Biochemist: The starting design is a 64-residue minibinder against an L,D-TPase catalytic domain-containing protein. How does it sit?

Target: MTKYVNDNKIKSPTSFLLTTDLKAKQTYVFEDNKGTWKELYRWPSTIGAPVTPTITGTFHISGRKPSFGTDRYQVKHATRIKDGYYYHSVLYDPSGVRIIDDRLGEALSHGCIRLAPEHAKWIYDNILDGTTVLIH

Starting binder: GEERRRERAENERYLALALEMRAEARREYEESGDKSDDARDNFEWVMPMFNFQIRVLRERLAAQ

Structure prediction before any mutation:
């Protein structure tokens, strides 16, 4: 991934670049280091099931919400990739107290990218709107 | 073939679930009595997620 983002001169208007590799089921955080993207983190991620795939392409972060949900579940630290596609935590019960589905590294969601609670929070806390997201 | 039937059945199952969950989420907001900014914001984040899931599933079924 690191070679790919640097060889292709992927641009981000902020100091960070997010990528998600759908085959590897991993999300990468890159930080600008004097004009070169350096890998800061690499996190296992759950992505869309084959029938409801996660979108691919280049996007820009466009908002965040501490949590959202339905009577079935709640997710925390959501960060909008585009439209109805988000980075967010693993699934909690509707009250947000207990984790009810912690599976990562699998293709089983309805399209959103699930992360460990601390990883979703890191994006929520540190990634500014406009930051480039590359999903492939 | 059998694989195509299995894929279509899987798509139909996912679509039925997504439609059910969207209808539930709509009723939850409309029937809650809570129309605060927080409740509206939650609804505005939930609904596009289901809408795009359903759109993708319908497009796949139409192509089969």

Structural biologist: All structures and binding effects here are computed, not measured. The binder's second helix supplies most of the interface: Trp45, Val46 and Met49 gather around target Phe68. Its first helix adds salt bridges to target Arg72. This design is our first reference, meaning the best so far, from which each mutant is made.

Biochemist: Evaluate the effect of F52Y+Q53H on affinity.

Structural biologist: Binder Phe52 rests against target Asp83 and Tyr85, and Gln53 hydrogen-bonds to target His110. Predicted affinity falls sharply. No reliable pose emerges, so neither replacement can be singled out.

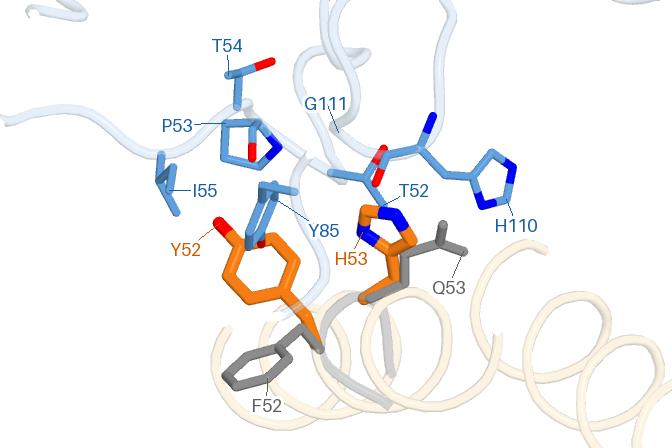
F52Y+Q53H overlaid on the reference pose near target Tyr85 and His110, with old side chains gray, new ones orange and target residues blue. Dashes in these pictures mark polar contacts in a single prediction; some don't hold up in repeat predictions, and the text doesn't count them.

Biochemist: I'm considering ordering P48E+R55K. Is it predicted to bind better or worse?

Structural biologist: Binder Pro48 grazes target Asp83 and Gly84, while Arg55 has no lasting partner. Better, by prediction, so this becomes the reference. Glu48 forms a salt bridge with target Arg80 and a hydrogen bond with target Tyr86; Lys55 stays free. The binder shifts, bringing Phe52 against target Ile55 and Gly84 but breaking Glu20's bridge to target Arg72. The new charge pair plausibly drives the gain, and removing proline may help the helix, though neither replacement is tested alone.

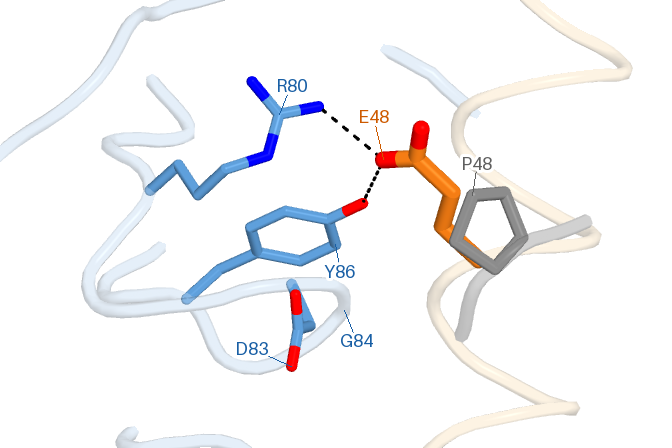
P48E beside target Arg80, Asp83, Gly84 and Tyr86.

Biochemist: Does L17E+D41S reduce affinity?

Structural biologist: Binder Leu17 touches target Ala107, and Asp41 forms a salt bridge with target Lys65. No, predicted affinity seems steady, and the reference stays. Glu17 loses its contact, while Ser41 hydrogen-bonds to the lysine, perhaps compensating for the bridge.

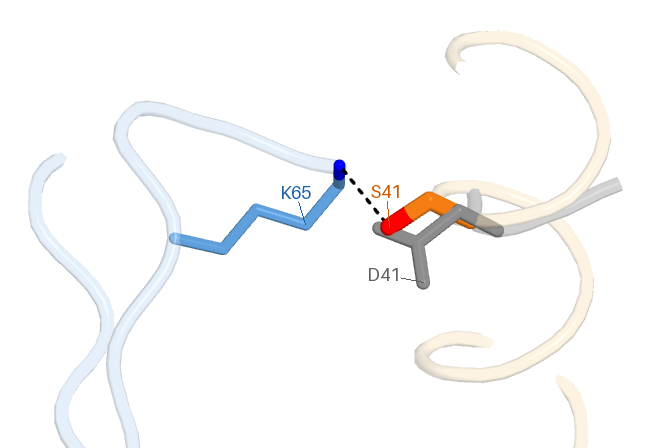
D41S beside target Lys65.

Biochemist: Does E30D+D41S give better predicted affinity than the reference?

Structural biologist: Binder Glu30 has no regular partner, and Asp41 pairs with target Lys65. No, computed affinity is about equal, so neither replacement is kept. Asp30 remains free, and serine's hydrogen bond again seems an adequate substitute.

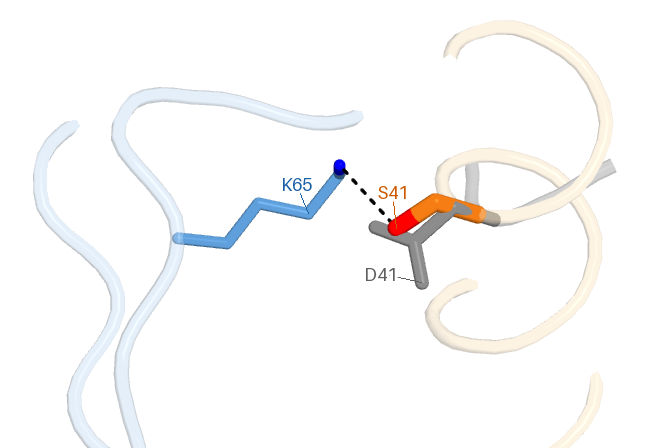
D41S with target Lys65.

Biochemist: Categorise F50W+R60M: affinity-enhancing, reducing or neutral.

Structural biologist: Binder Phe50 only brushes target Thr70 and Tyr73, and Arg60 lies against target Thr52. The mutant is predicted to be enhancing, and becomes the reference. Trp50 hydrogen-bonds to target Tyr73 and meets target Leu104 and Leu108, while Met60 rests on target Pro50. Binder Tyr14 also gains packing against target Ala107 and His110. Tryptophan offers a larger ring with a hydrogen-bond donor, and methionine suits proline's nonpolar surface, so either could contribute.

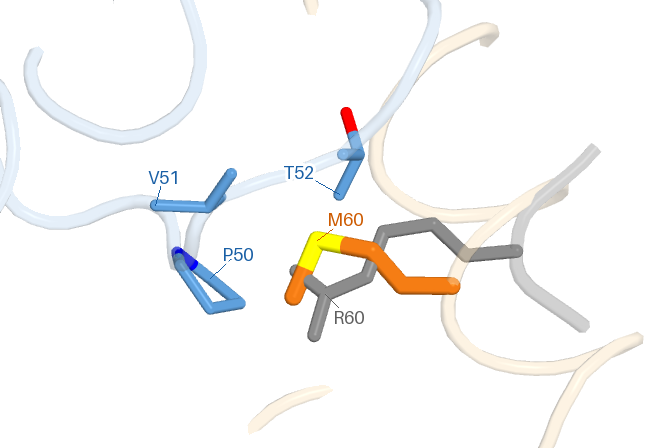
R60M near target Pro50, Val51 and Thr52.

Biochemist: What does F52G+M60R do to affinity?

Structural biologist: Binder Phe52 now nestles among target Thr54, Ile55, Gly84, Tyr85 and Gly111, with Met60 on target Pro50. Modelled affinity decreases greatly. Gly52 scarcely reaches target Tyr85, and although Arg60 hydrogen-bonds to the target backbone, the binder shifts and Tyr14 leaves target Glu106 and Ala107. Losing the ring probably removes an anchor.

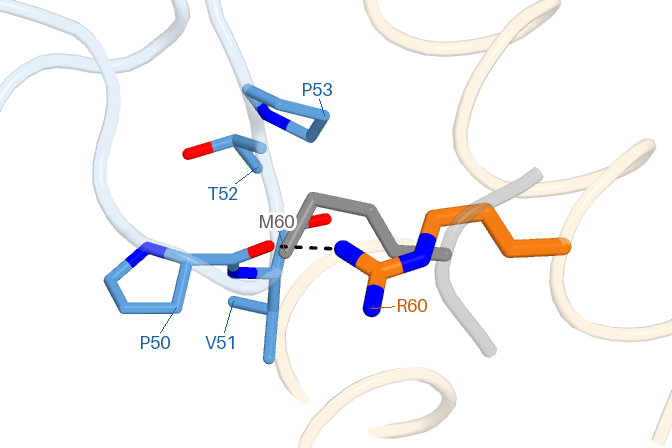
M60R near target Pro50, Val51, Thr52 and Pro53.

Biochemist: If I order D38E+M47A, should I expect better or worse binding?

Structural biologist: Binder Asp38 and Met47 make no persistent target contact. Expect about the same, so the reference stands. Glu38 gains a salt bridge to target Lys65, but Met49 and Trp50 lose contacts with target Tyr73. These effects may cancel.

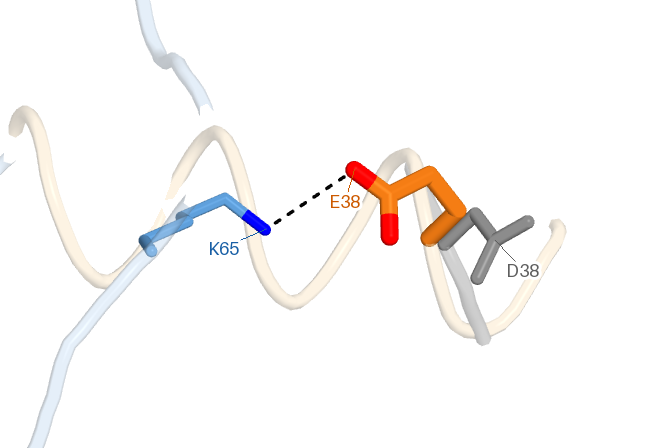
D38E beside target Lys65.

Biochemist: Does D41S+V46L weaken binding?

Structural biologist: Binder Asp41 pairs with target Lys65, and Val46 fits against target Phe68, Gly69 and Thr70. Yes, predicted affinity drops steeply, with no dependable pose. Since Ser41 is tolerated in the previous reference, suspicion falls on leucine, which may be too long here.

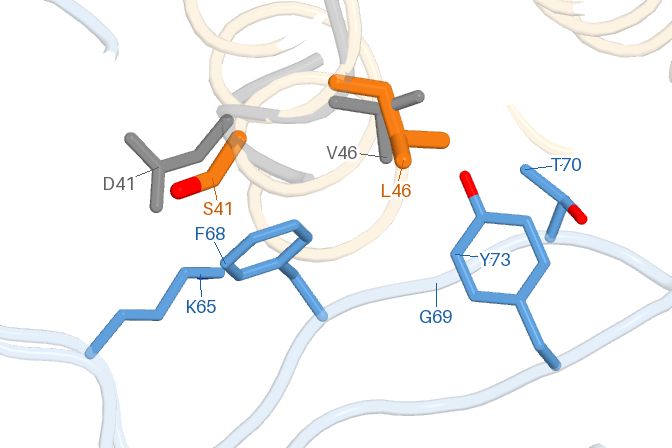
D41S+V46L overlaid on the reference pose near target Lys65, Phe68, Gly69 and Thr70.

Biochemist: Does E30D+F52G improve on the reference?

Structural biologist: Binder Glu30 is unengaged, while Phe52 contacts the patch around target Ile55 and Tyr85. No, computed affinity is far poorer. Asp30 stays free, Gly52 gives up nearly all that packing, and the pose moves. Glycine is the likelier cause, as it lacks a side chain and tends to destabilise helices.

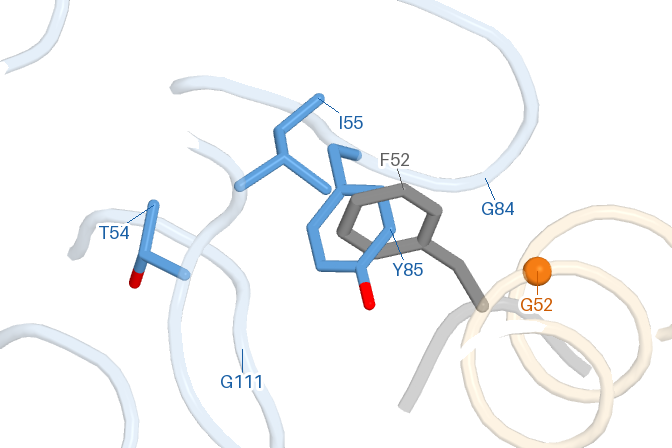
F52G among target Thr54, Ile55, Gly84, Tyr85 and Gly111.

Biochemist: How would you classify D41S+F52G?

Structural biologist: Binder Asp41 bridges to target Lys65, and Phe52 occupies that same patch. Affinity-reducing, in the prediction. Ser41 hydrogen-bonds to the lysine, but Gly52 only skims target Asp83 and Tyr85, and the binder shifts again. The contacts don't explain why this loss is smaller than the preceding one.

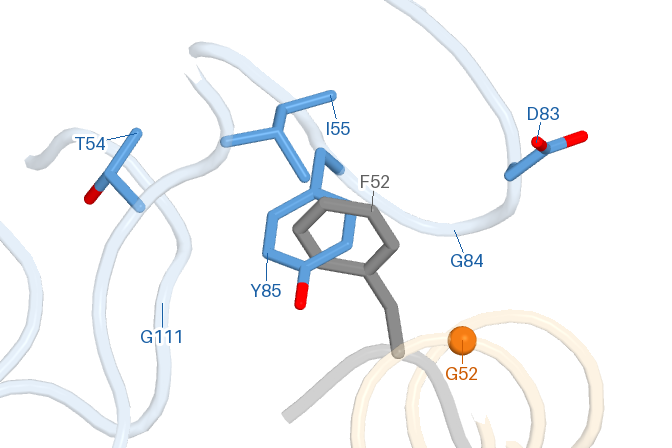
F52G near target Ile55, Asp83 and Tyr85.

Biochemist: Evaluate V46L+F52G.

Structural biologist: Binder Val46 sits on target Phe68, Gly69 and Thr70, and Phe52 against target Ile55 and Tyr85. Predicted affinity decreases markedly. Leu46 keeps valine's partners in a shifted pose, while Gly52 makes almost no contact. The missing ring could account for much of this, leaving leucine's share uncertain.

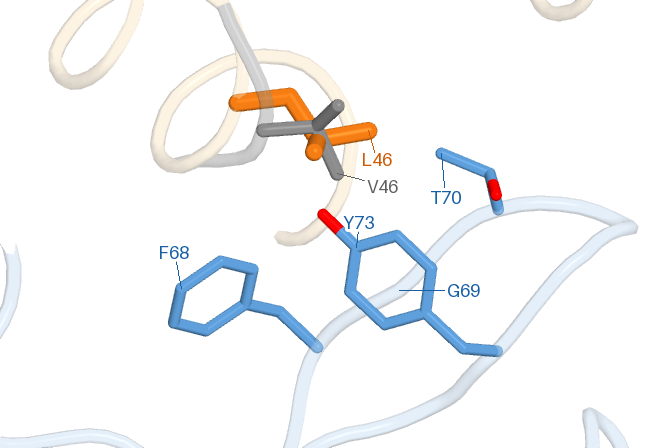
V46L beside target Phe68, Gly69, Thr70 and Tyr73.

Biochemist: Would V46L+M60R be a better or worse binder to order?

Structural biologist: Binder Val46 adjoins target Phe68, and Met60 covers target Pro50. Much worse, the predictions say. There is no trustworthy pose to inspect, but another poor result with Leu46 suggests that valine fits better.

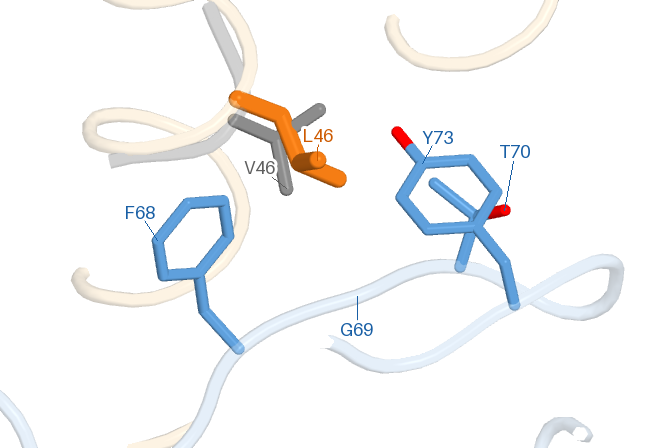
V46L overlaid on the reference pose near target Phe68, Gly69 and Thr70.

Biochemist: Does E30D+M60R lower affinity?

Structural biologist: Binder Glu30 lacks a partner, and Met60 touches target Pro50. Yes, modelled affinity seems to decrease. Arg60 hydrogen-bonds to target Thr54 and the backbone of target Pro50 and Thr52, yet binder Tyr14 loses target Glu106 and Ala107. With Asp30 still free and previously tolerated, arginine looks responsible. Extra hydrogen bonds need not repay the cost of taking a charge out of water.

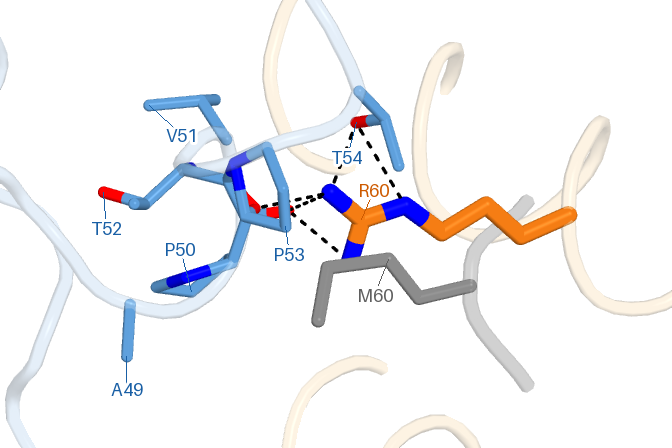
M60R near target Pro50, Thr52 and Thr54.

Biochemist: Is E28R+M60R predicted to bind more tightly than the reference?

Structural biologist: Binder Glu28 touches target Thr70 and hydrogen-bonds to the backbone of target Asp71, despite their like charges; Met60 meets target Pro50. No, expected affinity is far poorer, and the placement is uncertain. Reversing the charge might relieve repulsion but sacrifice the hydrogen bond, and Arg60 is already suspect.

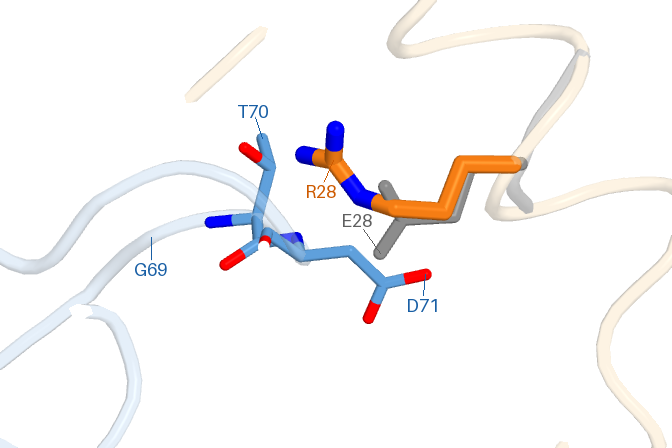
E28R overlaid on the reference pose near target Gly69, Thr70 and Asp71.

Biochemist: Is M21K+E24A enhancing, reducing or neutral?

Structural biologist: Binder Met21 lies against target Arg72 and Leu104, and Glu24 forms a salt bridge with that arginine. Strongly affinity-reducing, as computed, with no credible pose. Removing an acid while adding a positive charge probably makes this face repel the arginine.

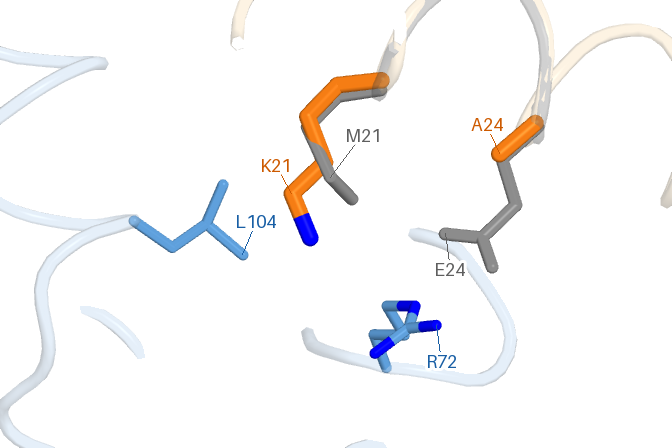
M21K+E24A overlaid on the reference pose near target Arg72 and Leu104.

Biochemist: Assess the effect of M49F+W50S.

Structural biologist: Binder Met49 contacts target Phe68, Tyr73, Tyr86 and Leu108, while Trp50 engages target Tyr73, Leu104 and Leu108. Predicted affinity plunges, and the new contacts cannot be assigned. Serine would lose tryptophan's broad surface, and rigid phenylalanine may not fit where methionine bends.

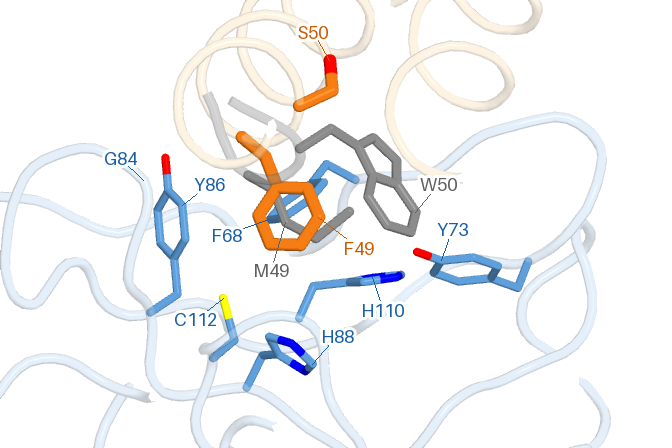
M49F+W50S near target Phe68, Tyr73 and Tyr86.

Biochemist: Before I order E24G+K55T, is it better or worse?

Structural biologist: Binder Glu24 pairs with target Arg72, and Lys55 now leans on target Thr54. Far worse in the modelling, without a settled pose. Losing the salt bridge may matter again, though glycine and threonine could also weaken the helices.

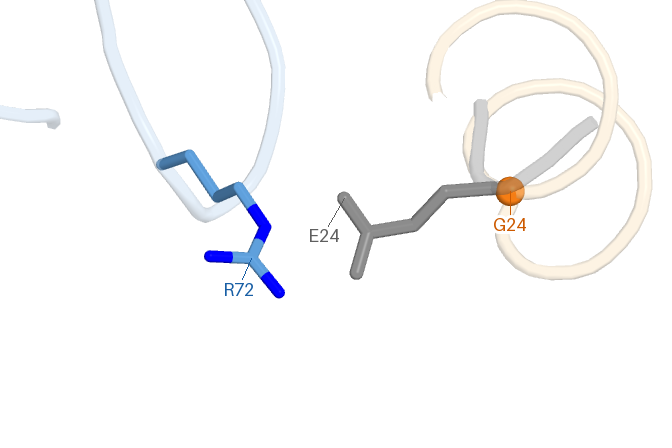
E24G overlaid on the reference pose beside target Arg72.

Biochemist: Does N42F+V56W reduce affinity?

Structural biologist: Binder Asn42 touches target Phe68 and hydrogen-bonds to the backbone of target Gly69; Val56 meets target Ile55. Yes, predicted affinity falls heavily, and no convincing pose results. Phenylalanine's side chain cannot make that hydrogen bond, and either bulky ring might crowd the interface.

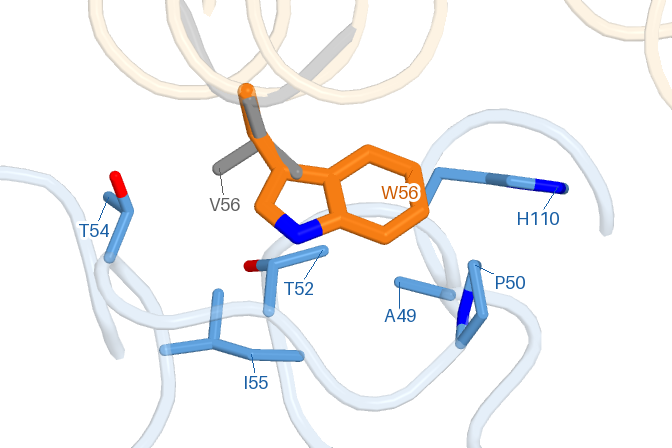
V56W overlaid on the reference pose near target Pro50, Thr54 and Ile55.

Biochemist: Which design comes out best overall?

Structural biologist: The predictions favor P48E+R55K+F50W+R60M, which ranks above the start and has a confidently modelled interface.

Final binder: GEERRRERAENERYLALALEMRAEARREYEESGDKSDDARDNFEWVMEMWNFQIKVLREMLAAQ

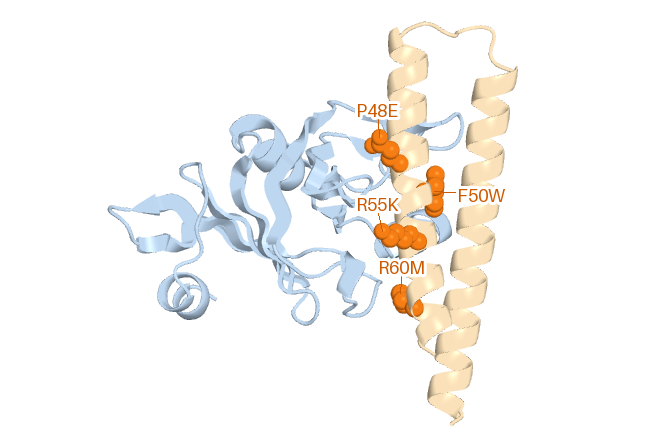
The final complex, with the target pale blue, the binder pale orange and side chains that differ from the start as orange spheres.

Biochemist: So what does this target want from a binder?

Structural biologist: The predictions favor a largely nonpolar face on the second helix: Trp45, compact Val46 and flexible Met49 around target Phe68, Trp50 reaching target Tyr73 and Leu108, Phe52 against target Ile55 and Tyr85, and Met60 on target Pro50. Around it, they favor acids facing the target's arginines, Glu24 for target Arg72 and Glu48 for target Arg80, and keeping the hydrogen bonds from binder Glu28, Asn42 and Gln53 to the target backbone. Binder positions 30, 38, 41 and 47 appear more forgiving.

Because the replacements come in pairs, individual preferences remain inferences. The recurring warnings are against glycine at binder position 52, leucine at 46, arginine at 60 and losing the acid at 24. On the evidence of one mutant each, the predictions also caution against shrinking Trp50 or putting large rings at 42 and 56.